The target is a PemK/MazF-family toxin from Alphaproteobacteria, the toxin half of a type II toxin-antitoxin system. The chain used here, possibly just one domain of it, is MAIREHPTIGTVVTCNFQSGFVAPEMVGRRPVVVISPKMKGRPGLCTIVALSTTPPDPVRQYHCQIDIRPRLPDPWRSEGVWVKGDMINAVGFHRLDLIRLGKDPYGKRRYLYEPLSDYNLERLPTDMNRLGIPIRPRD

The binder is an 82-residue, mostly helical minibinder, and it starts out as DESVEWYEIVIENNARKLGSGKPQDQSLVFVIAILMSFAKSREDKLKILELGLEIVKKYAKGKDDEEVFEELLEIYEEFINE

The two are predicted to dock like this:
Amino acid sequence: MAIREHPTIGTVVTCNFQSGFVAPEMVGRRPVVVISPKMKGRPGLCTIVALSTTPPDPVRQYHCQIDIRPRLPDPWRSEGVWVKGDMINAVGFHRLDLIRLGKDPYGKRRYLYEPLSDYNLERLPTDMNRLGIPIRPRD
Amino acid sequence: DESVEWYEIVIENNARKLGSGKPQDQSLVFVIAILMSFAKSREDKLKILELGLEIVKKYAKGKDDEEVFEELLEIYEEFINE
């Protein structure tokens, strides 16, 4: 389902990286987390960070693993999903779609609306506190 | 050190689009503003702006890209005069 309003920070959506992106940049349609609020003077843009089921090698301070509920559908289904903080982009809403979760018992399409938990948002490798996402110390 | 590396990687990844012929969304300036909001110190914010100016200069082609550099330069100049 197309995005027409700025998503809440922490919302997990798909992003189409096909047009204007080339390898080694992320390409294709991938899950991402919205990490910016609506900003004055920049309507229809939001900042996202890419998600991946592939662990980074090496793991850097800007990488973290999060637990998304409900689980993302295939091909992104995983017990742990990596946030790749080196893959931050500002994109227009036209690249974004809600993630489809299948159908309810009445045949109505379901979508992932629930943003990441505060626990997961606090684990993101950036200072999300200025964006309304607090940072917690690492163990 | 790892923070500066992170800023540089993010800026570089977004700056590569400057030569693509897609001038429209000025996404690099927006990303730099977001990185500055992540930074906890004035010193880091300054590093982000300096990296932004340097990297944009490296990739900029044509007049739409010059507008990106000029916008960053205005932000930089306002920042250092606070």

The site on the target has a strand floor, L45 and T47 plus the run from I88 to G92. Around it sit loops carrying F21, E25, R42, Y62, D86 and the stretch from T126 to N129. So it's part greasy, part charged, with a lot of exposed backbone. The starting binder lays helix 1 along Y62, D86 and I88, and helix 2 over M39, L45 and A90. Everything below, structures and binding effects alike, is estimated by computer modelling, and nobody has tested it at the bench.

First up is S3A/F30L. So here's the deal with this mutant: it's predicted to bind the target better. On helix 2, F30 packs against the target's M39, R42, L45 and C46, while L30 sits on M39, L45 and A90. At the start of helix 1, residue 3 only grazes the target either way. W6 and F38 lose some packing, so the gain isn't from more contact everywhere. Perhaps a smaller greasy side chain suits this nonpolar patch better than a bulky ring. Both changes are carried forward.

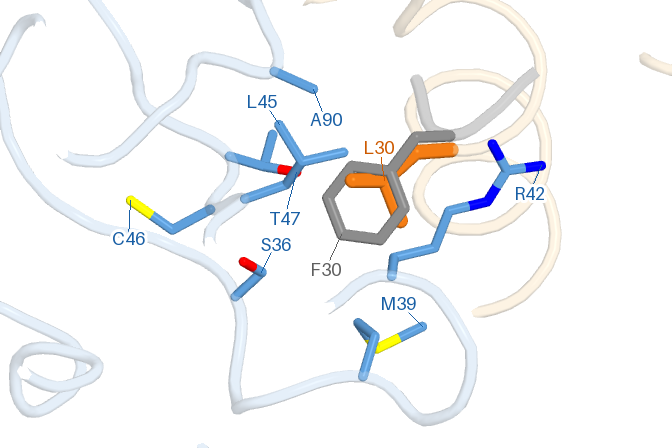
F30L in close-up, with the old side chain in gray, the new one in orange and target residues including M39, L45 and A90 in blue. Only one of the repeated predictions is pictured each time, with dashes for its possible hydrogen bonds; only those that persist from model to model count as bonds in the text.

Next, E2R/I9L/V10L/F38W. Carrying these, the binder forms an interaction with the target that is predicted to be far weaker than that of the best design so far. Before the changes, E2 pairs with the target's R130 and packs on Q61, I9 covers Y62 and D86, V10 covers D86 and I88, and F38 lightly touches I35 and I133. The mutant gives no pose reliable enough to read, so its new contacts are unknown. One suspect is E2R, which puts a positive charge where a negative one faced R130. The mutant is dropped.

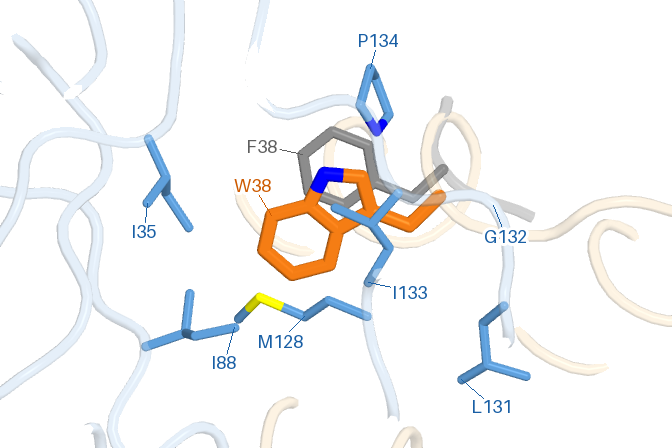
F38W laid onto the earlier design's pose, near the target's I35, M128, L131 and I133.

Now E5D/E82R. Seemingly, this mutant's predicted affinity for the target, compared with that of the best design so far, is higher. E5 on helix 1 has a salt bridge to the target's R60, and the shorter D5 doesn't hold it. Residue 82, at the tail end, has no steady contact before or after. Elsewhere, W6 picks up packing on I88 and F38 on I35. The contacts at the changed positions don't explain the gain. Both changes stay in.

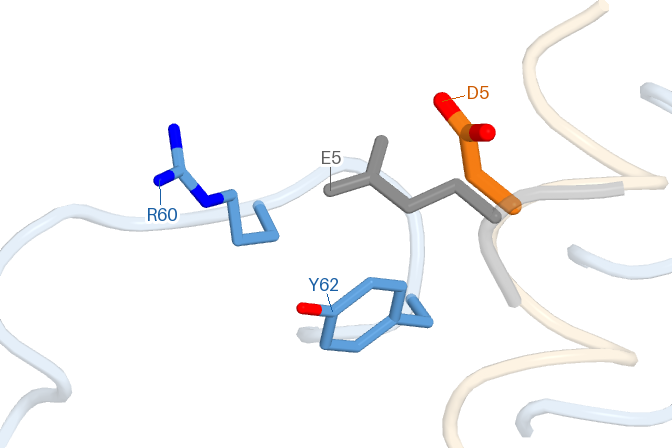
E5D in close-up, with the target's R60 and Y62.

Then K17V/Q26N/S27V/V31L. One would expect this mutant, compared with the best design so far, to bind the target far more weakly. Three of these residues sit in or beside the loop between helices 1 and 2. K17 packs on the target's F21 and pairs with E25, the side chain of Q26 hydrogen-bonds to G20's backbone, and S27 pairs backbone to backbone with A90. V31, on helix 2, packs on N89 and A90. The mutant's pose is too uncertain to show what replaces all that, and four changes at once leave no way to say which one hurts. None is kept.

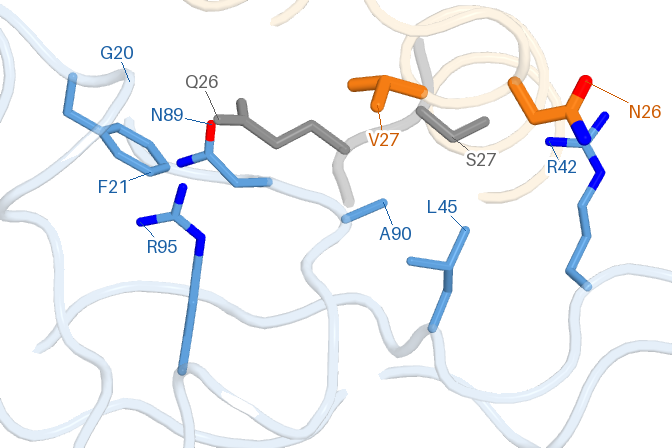
Q26N and S27V laid onto the earlier design's pose, near the target's G20, F21 and A90.

The same loop changes again in K17N/Q26R/A33E/I34V. Carrying these, the binder is probably a stronger binder than the best design so far, as far as the model can tell. N17 gives up K17's salt bridge and merely brushes G20 and V22. R26, though, keeps Q26's hold on G20's backbone and F21 and adds a salt bridge to the target's E25. On helix 2, E33 gains a salt bridge to R42 where A33 had no steady contact, and V34 packs on S36 and T47 just as I34 did. Two new pairs of opposite charges may well help, though the whole pose shifts too. All four changes are carried forward.

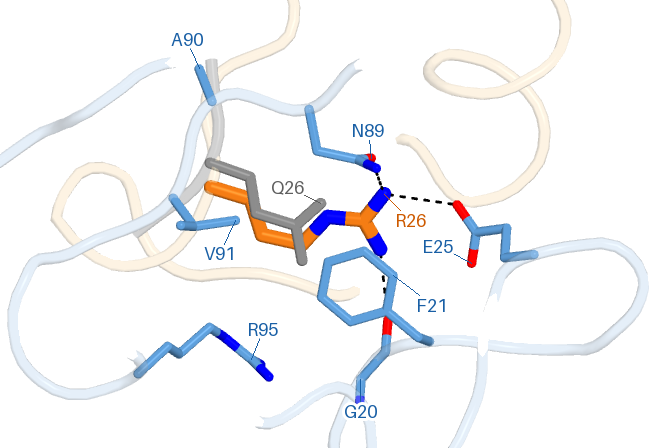
Q26R in close-up, with the target's G20, F21 and E25.

Here's what Y7Q/S27N does to this binder: it lowers predicted affinity. Residue 7 on helix 1 grazes the target's I135 either way. S27 pairs backbone to backbone with A90, whereas N27 reaches A90's backbone with its side chain and packs on it. The pose shifts, and the neighboring D25 loses its backbone pairing with G92 and its hydrogen bond to H94. Possibly the bigger asparagine crowds a tight spot. The best design so far keeps Y7 and S27.

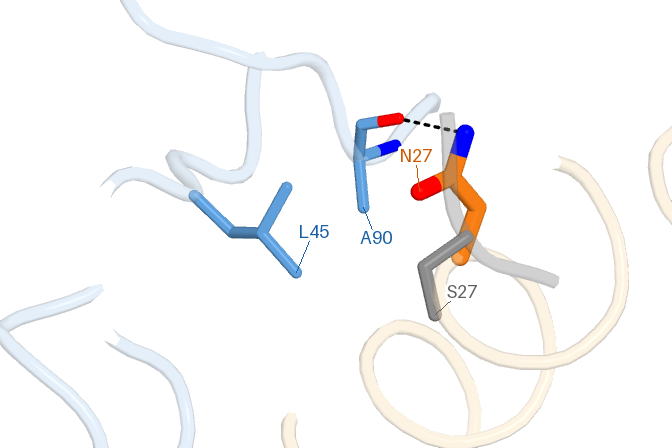
S27N in close-up, with the target's L45 and A90.

On to N17Q/Q24E/R26Y/E33A. So here's the deal with this mutant: it's predicted to bind the target far worse. Q17 does gain a hydrogen bond to the target's E25, and residue 24 makes only light contact before and after. But Y26 just skims L45 and A90, where R26 held G20, F21 and E25, and A33 can't pair with R42. The pose moves, and the backbone pairings of D25 with G92 and S27 with A90 go with it. Losing two salt bridges is a likely part of the damage. It isn't adopted.

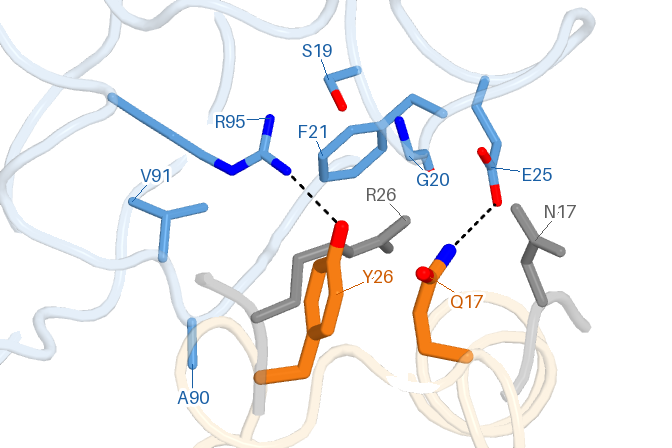
R26Y and N17Q in close-up, with the target's G20, F21, E25 and A90.

With R26H/K40A, the binder forms an interaction with the target that is predicted to be weaker than that of the best design so far. H26 packs on the target's V91 but has none of R26's contacts with G20, F21 and E25. In the loop after helix 2, K40 packs on M128, and A40 has no steady contact. Histidine is shorter than arginine and usually carries little charge, so it's probably a poor stand-in opposite E25. R26 and K40 stay.

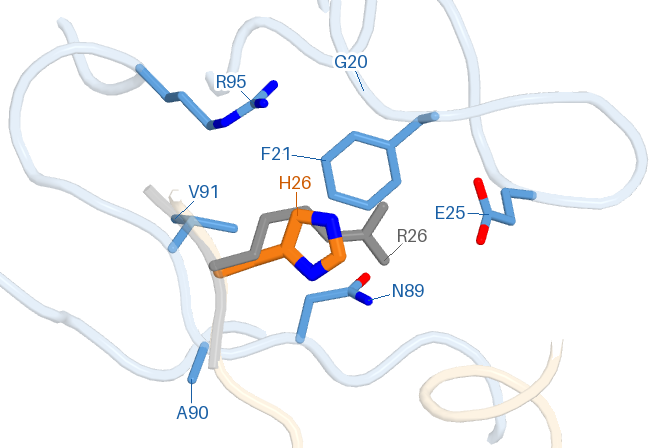
R26H in close-up, with the target's F21, E25 and V91.

Next comes I9H/E33K/F38R/D44E. Seemingly, this mutant's predicted affinity for the target, compared with that of the best design so far, is far lower. H9 hydrogen-bonds to the target's D86 but leaves Y62. K33 loses the salt bridge to R42, R38 holds T126 but drops I35, and E44, on helix 3, loses D44's packing on I135. The pose shifts, costing N13 its hydrogen bond to D86's backbone. E33K probably hurts, since it sets a positive charge near the target's positive R42, but it's one of four changes. All are dropped.

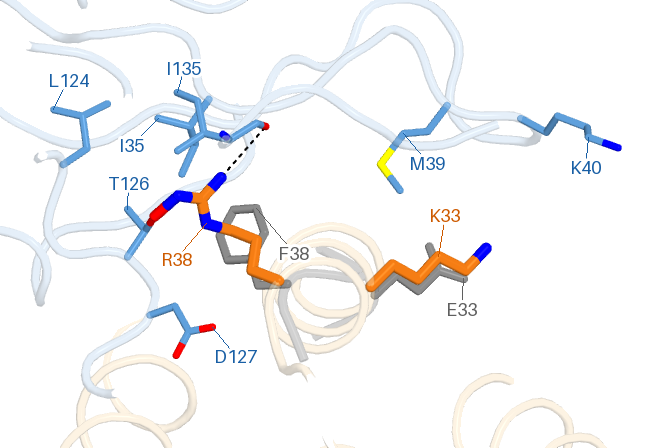
F38R and E33K in close-up, with the target's I35, M39, K40 and T126.

E2L/I9L is a quieter pair on helix 1. One would expect this mutant, compared with the best design so far, to bind the target about as tightly. L2 loses E2's hydrogen bond to the target's Q61 but still packs on it, and L9 covers Y62 and D86 just as I9 does. W6 also picks up packing on T126. Swapping one greasy side chain for another of the same size plausibly costs little at position 9. With no clear gain, the best design so far stands.

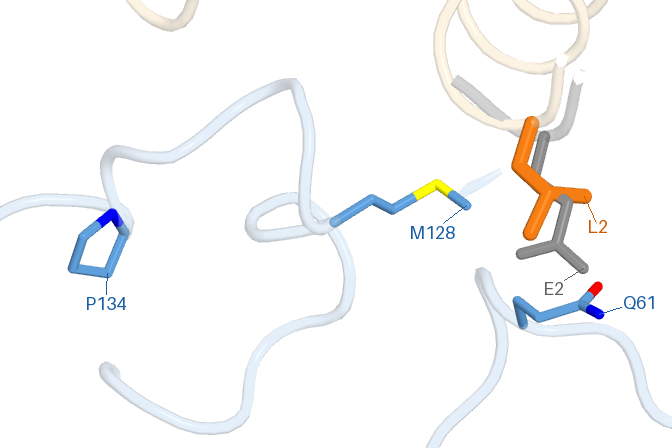
E2L in close-up, with the target's Q61, M128 and P134.

D25T/K40Q goes back to the loops. Carrying these, the binder is probably a far weaker binder than the best design so far, by the model's estimate. D25 does a lot: it pairs backbone to backbone with the target's G92, hydrogen-bonds to H94 and forms a salt bridge with R95. T25 keeps none of it, and Q40 swaps packing on M128 for a light touch on G132. The pose shifts, and R26 loses G20, F21 and E25 as well. Threonine has no charge to offer R95, which likely matters. D25 and K40 remain.

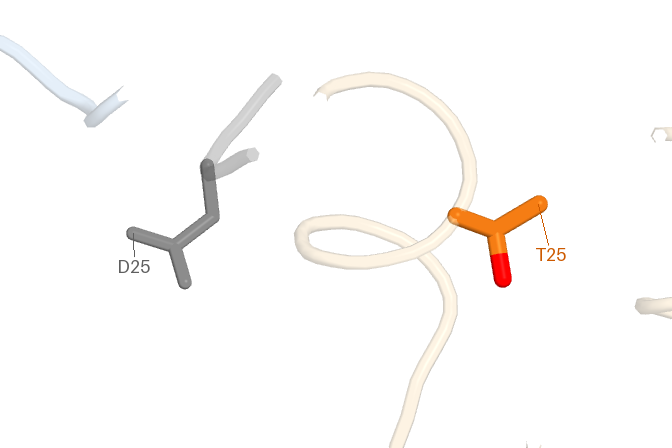
D25T, with the old binder laid onto the new pose and no target residue close enough to be drawn.

Here's what L30M/V31A does to this binder: it lowers predicted affinity. On helix 2, M30 keeps all of L30's packing on the target's M39, R42, L45 and A90 and adds C46. A31 only skims A90, where V31 packs on N89 and A90. The pose shifts, N14 and R16 gain contacts, and D25 loses its hold on G92 and H94. Alanine may simply be too small to fill V31's place. Neither change is kept.

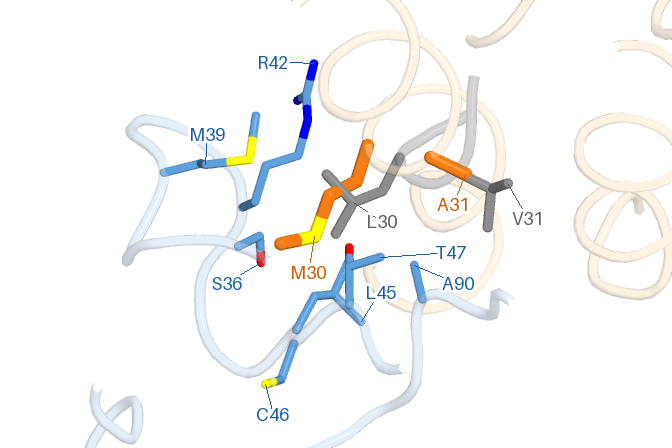
L30M and V31A in close-up, with the target's M39, L45, C46 and A90.

Then Q24I/D25N. So here's the deal with this mutant: it's predicted to bind the target far worse. Q24 only brushes the target's P43, L45, G92 and H94, and I24 has no steady contact. N25 loses everything D25 had with G92, H94 and R95. As the pose shifts, R26 also lets go of G20 and F21. Asparagine is close to aspartate in size but has no charge, so the lost charge opposite R95 is a fair suspect. The best design so far is unchanged.

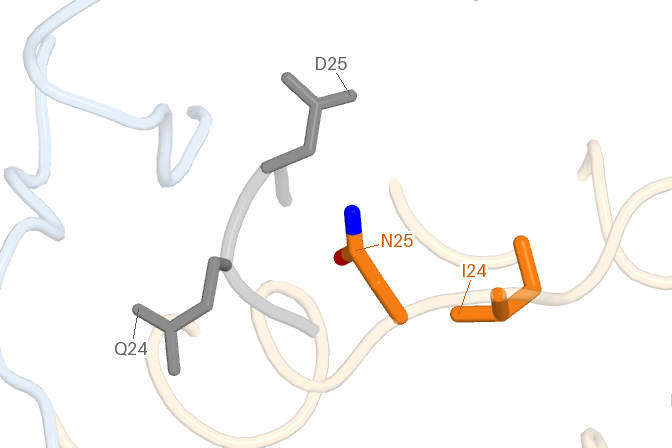
D25N and Q24I, with the old binder laid onto the new pose and no target residue close enough to be drawn.

D25N returns in D25N/R26E. Carrying these, the binder forms an interaction with the target that is predicted to be weaker than that of the best design so far. N25 again has no steady contact, and E26 barely reaches the target's R42 and L45. S27 partly compensates: it loses its backbone pairing with A90, but its side chain now bonds to A90's backbone. R26E swaps an attraction to the target's E25 for a likely repulsion. Both changes are dropped.

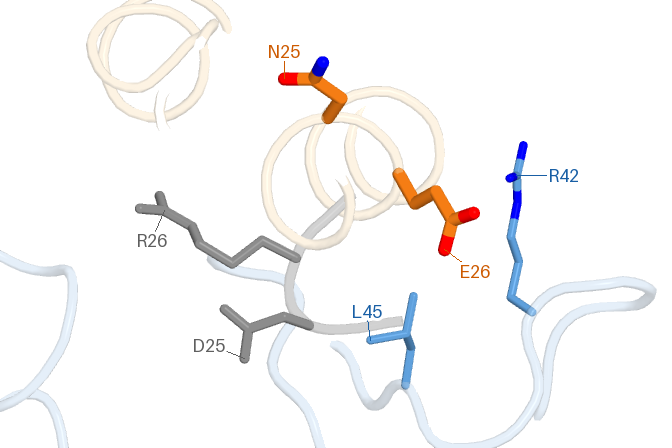
R26E and D25N, with the old binder laid onto the new pose, near the target's R42 and L45.

A3V/S20A/V34E/F38R spreads out along the binder. Seemingly, this mutant's predicted affinity for the target, compared with that of the best design so far, is lower. V3 packs on the target's P137 instead of I135, and residue 20 has no steady contact either way. On helix 2, E34 keeps T47 but loses S36. R38 trades F38's packing on I35 and T126 for a side-chain hydrogen bond to I35's backbone. Putting charge in place of two greasy side chains is a plausible cause. None of it is adopted.

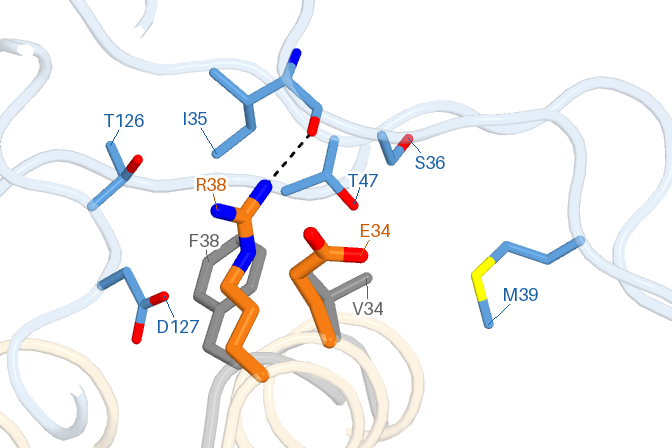
F38R and V34E in close-up, with the target's I35, S36, T47 and T126.

Now R26V/D44L. One would expect this mutant, compared with the best design so far, to bind the target about as tightly. V26 still packs on the target's F21 but gives up G20 and E25. The binder's own K22 picks up both, with a side-chain hydrogen bond to G20's backbone and a salt bridge to E25. L44 packs on I135 as D44 does. K22's positive charge may be covering for the lost arginine. R26 and D44 stay, as there's no clear gain.

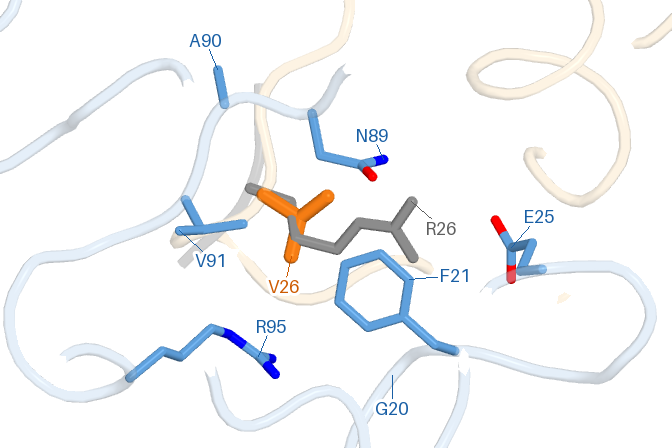
R26V in close-up, with the target's G20, F21 and E25.

Q24K/E33F is next. Carrying these, the binder is probably a weaker binder than the best design so far, going by the model. K24 has no steady contact, where Q24 had only light ones. F33 packs on the target's M39 and R136, but it can't form E33's salt bridge with R42, and V34 loses S36. The new packing doesn't seem to pay for the lost charge pair. E33 and Q24 are retained.

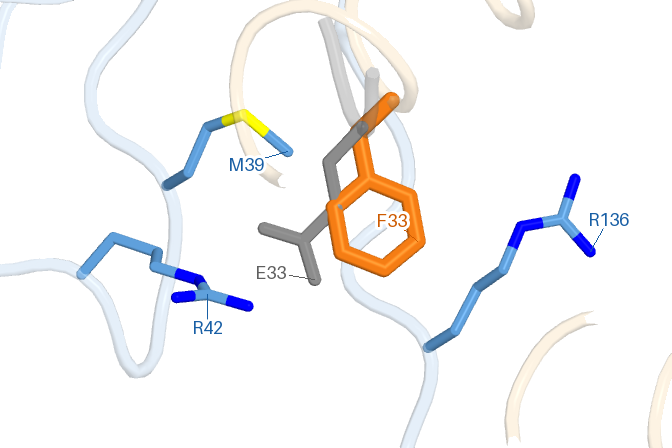
E33F in close-up, with the target's M39, R42 and R136.

Here's what N13K/S27L/V29K/F38N does to this binder: it lowers predicted affinity by a lot. N13's side chain bonds to the backbone of the target's D86, S27 pairs with A90's backbone, V29 grazes R42, and F38 packs on I35 and T126. No trustworthy pose comes out for the mutant, so the replacements can't be read. V29K does bring a positive charge toward R42, which is unlikely to help, but the blame can't be divided. All four changes are dropped.

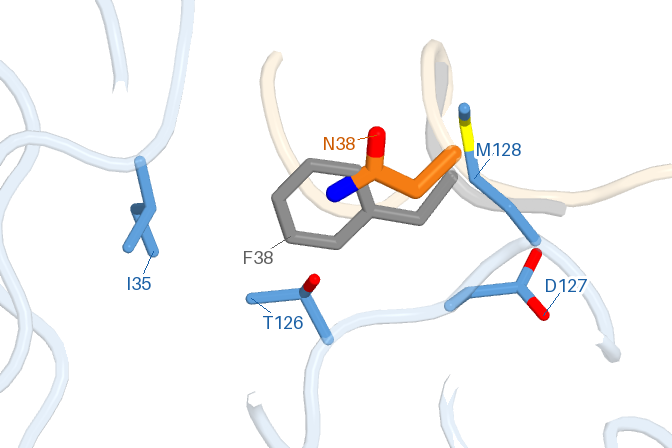
F38N laid onto the earlier design's pose, near the target's I35, T126 and M128.

Last, Y7K/N13Q/R16F/D44E. So here's the deal with this mutant: it's predicted to bind the target far worse. Q13 only skims the target's E25, D86 and N89, losing N13's bond to D86's backbone. F16 packs on E25, K7 makes light contact as Y7 did, and E44 loses I135. The pose shifts, and W6 loses its hydrogen bond to G85's backbone. Glutamine's extra length may not suit N13's spot. The best design so far stays as it was.

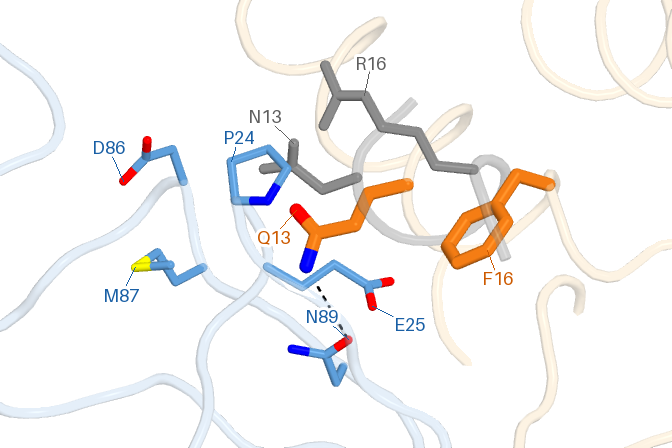
N13Q and R16F in close-up, with the target's P24, E25, D86 and N89.

So the overall best is the design that came out of K17N/Q26R/A33E/I34V, which also carries S3A, F30L, E5D and E82R. It's predicted to bind far better than the starting binder, and its sequence is DEAVDWYEIVIENNARNLGSGKPQDRSLVLVIEVLMSFAKSREDKLKILELGLEIVKKYAKGKDDEEVFEELLEIYEEFINR

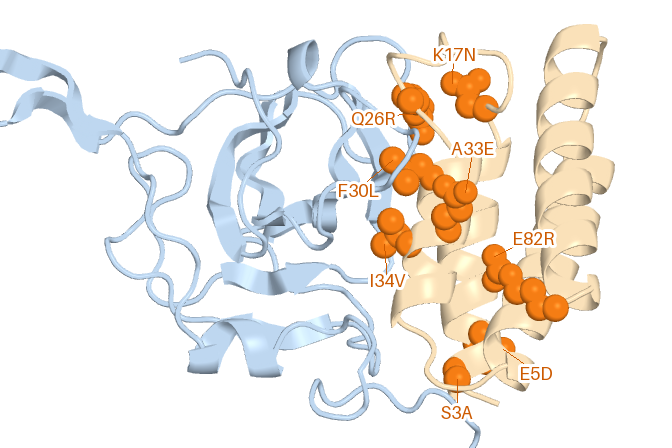
The whole final complex, with the target in pale blue, the binder in pale orange and the side chains that differ from the start as orange spheres.

What does this target want from a binder, then? Every mutant here combines changes, so read these as leanings in the predictions, not proof about single residues.

The loop between helices 1 and 2 looks central. The predictions favor an acid at 25, facing H94 and R95, as both replacements tried there came in weaker mutants. They favor arginine at 26, facing E25 and G20's backbone. Valine seems tolerable there when K22 can step in, while histidine, tyrosine and glutamate all came with losses. Position 27 seems to want to stay a small serine that pairs with A90's backbone, since asparagine, valine and leucine all appeared in weaker mutants.

On helix 2, the greasy floor calls for medium-sized nonpolar side chains: leucine at 30, valine at 31 and 34. An acid at 33 suits R42, and alanine, lysine and phenylalanine there all came with losses. Keep phenylalanine at 38, because tryptophan, arginine and asparagine all sat in weaker mutants.

On helix 1, position 9 takes isoleucine or leucine against Y62 and D86, and N13 looks worth keeping for D86's backbone. W6 and N14 also bond to the target's backbone, at G85 and I88, but neither was ever changed, so their case rests on contacts alone. Position 2 tolerates leucine, and position 44 tolerates leucine but not clearly glutamate.

What to avoid, on these predictions, is positive charge near R42, negative charge near E25, and charged side chains where helix 2 packs on the target's nonpolar surface.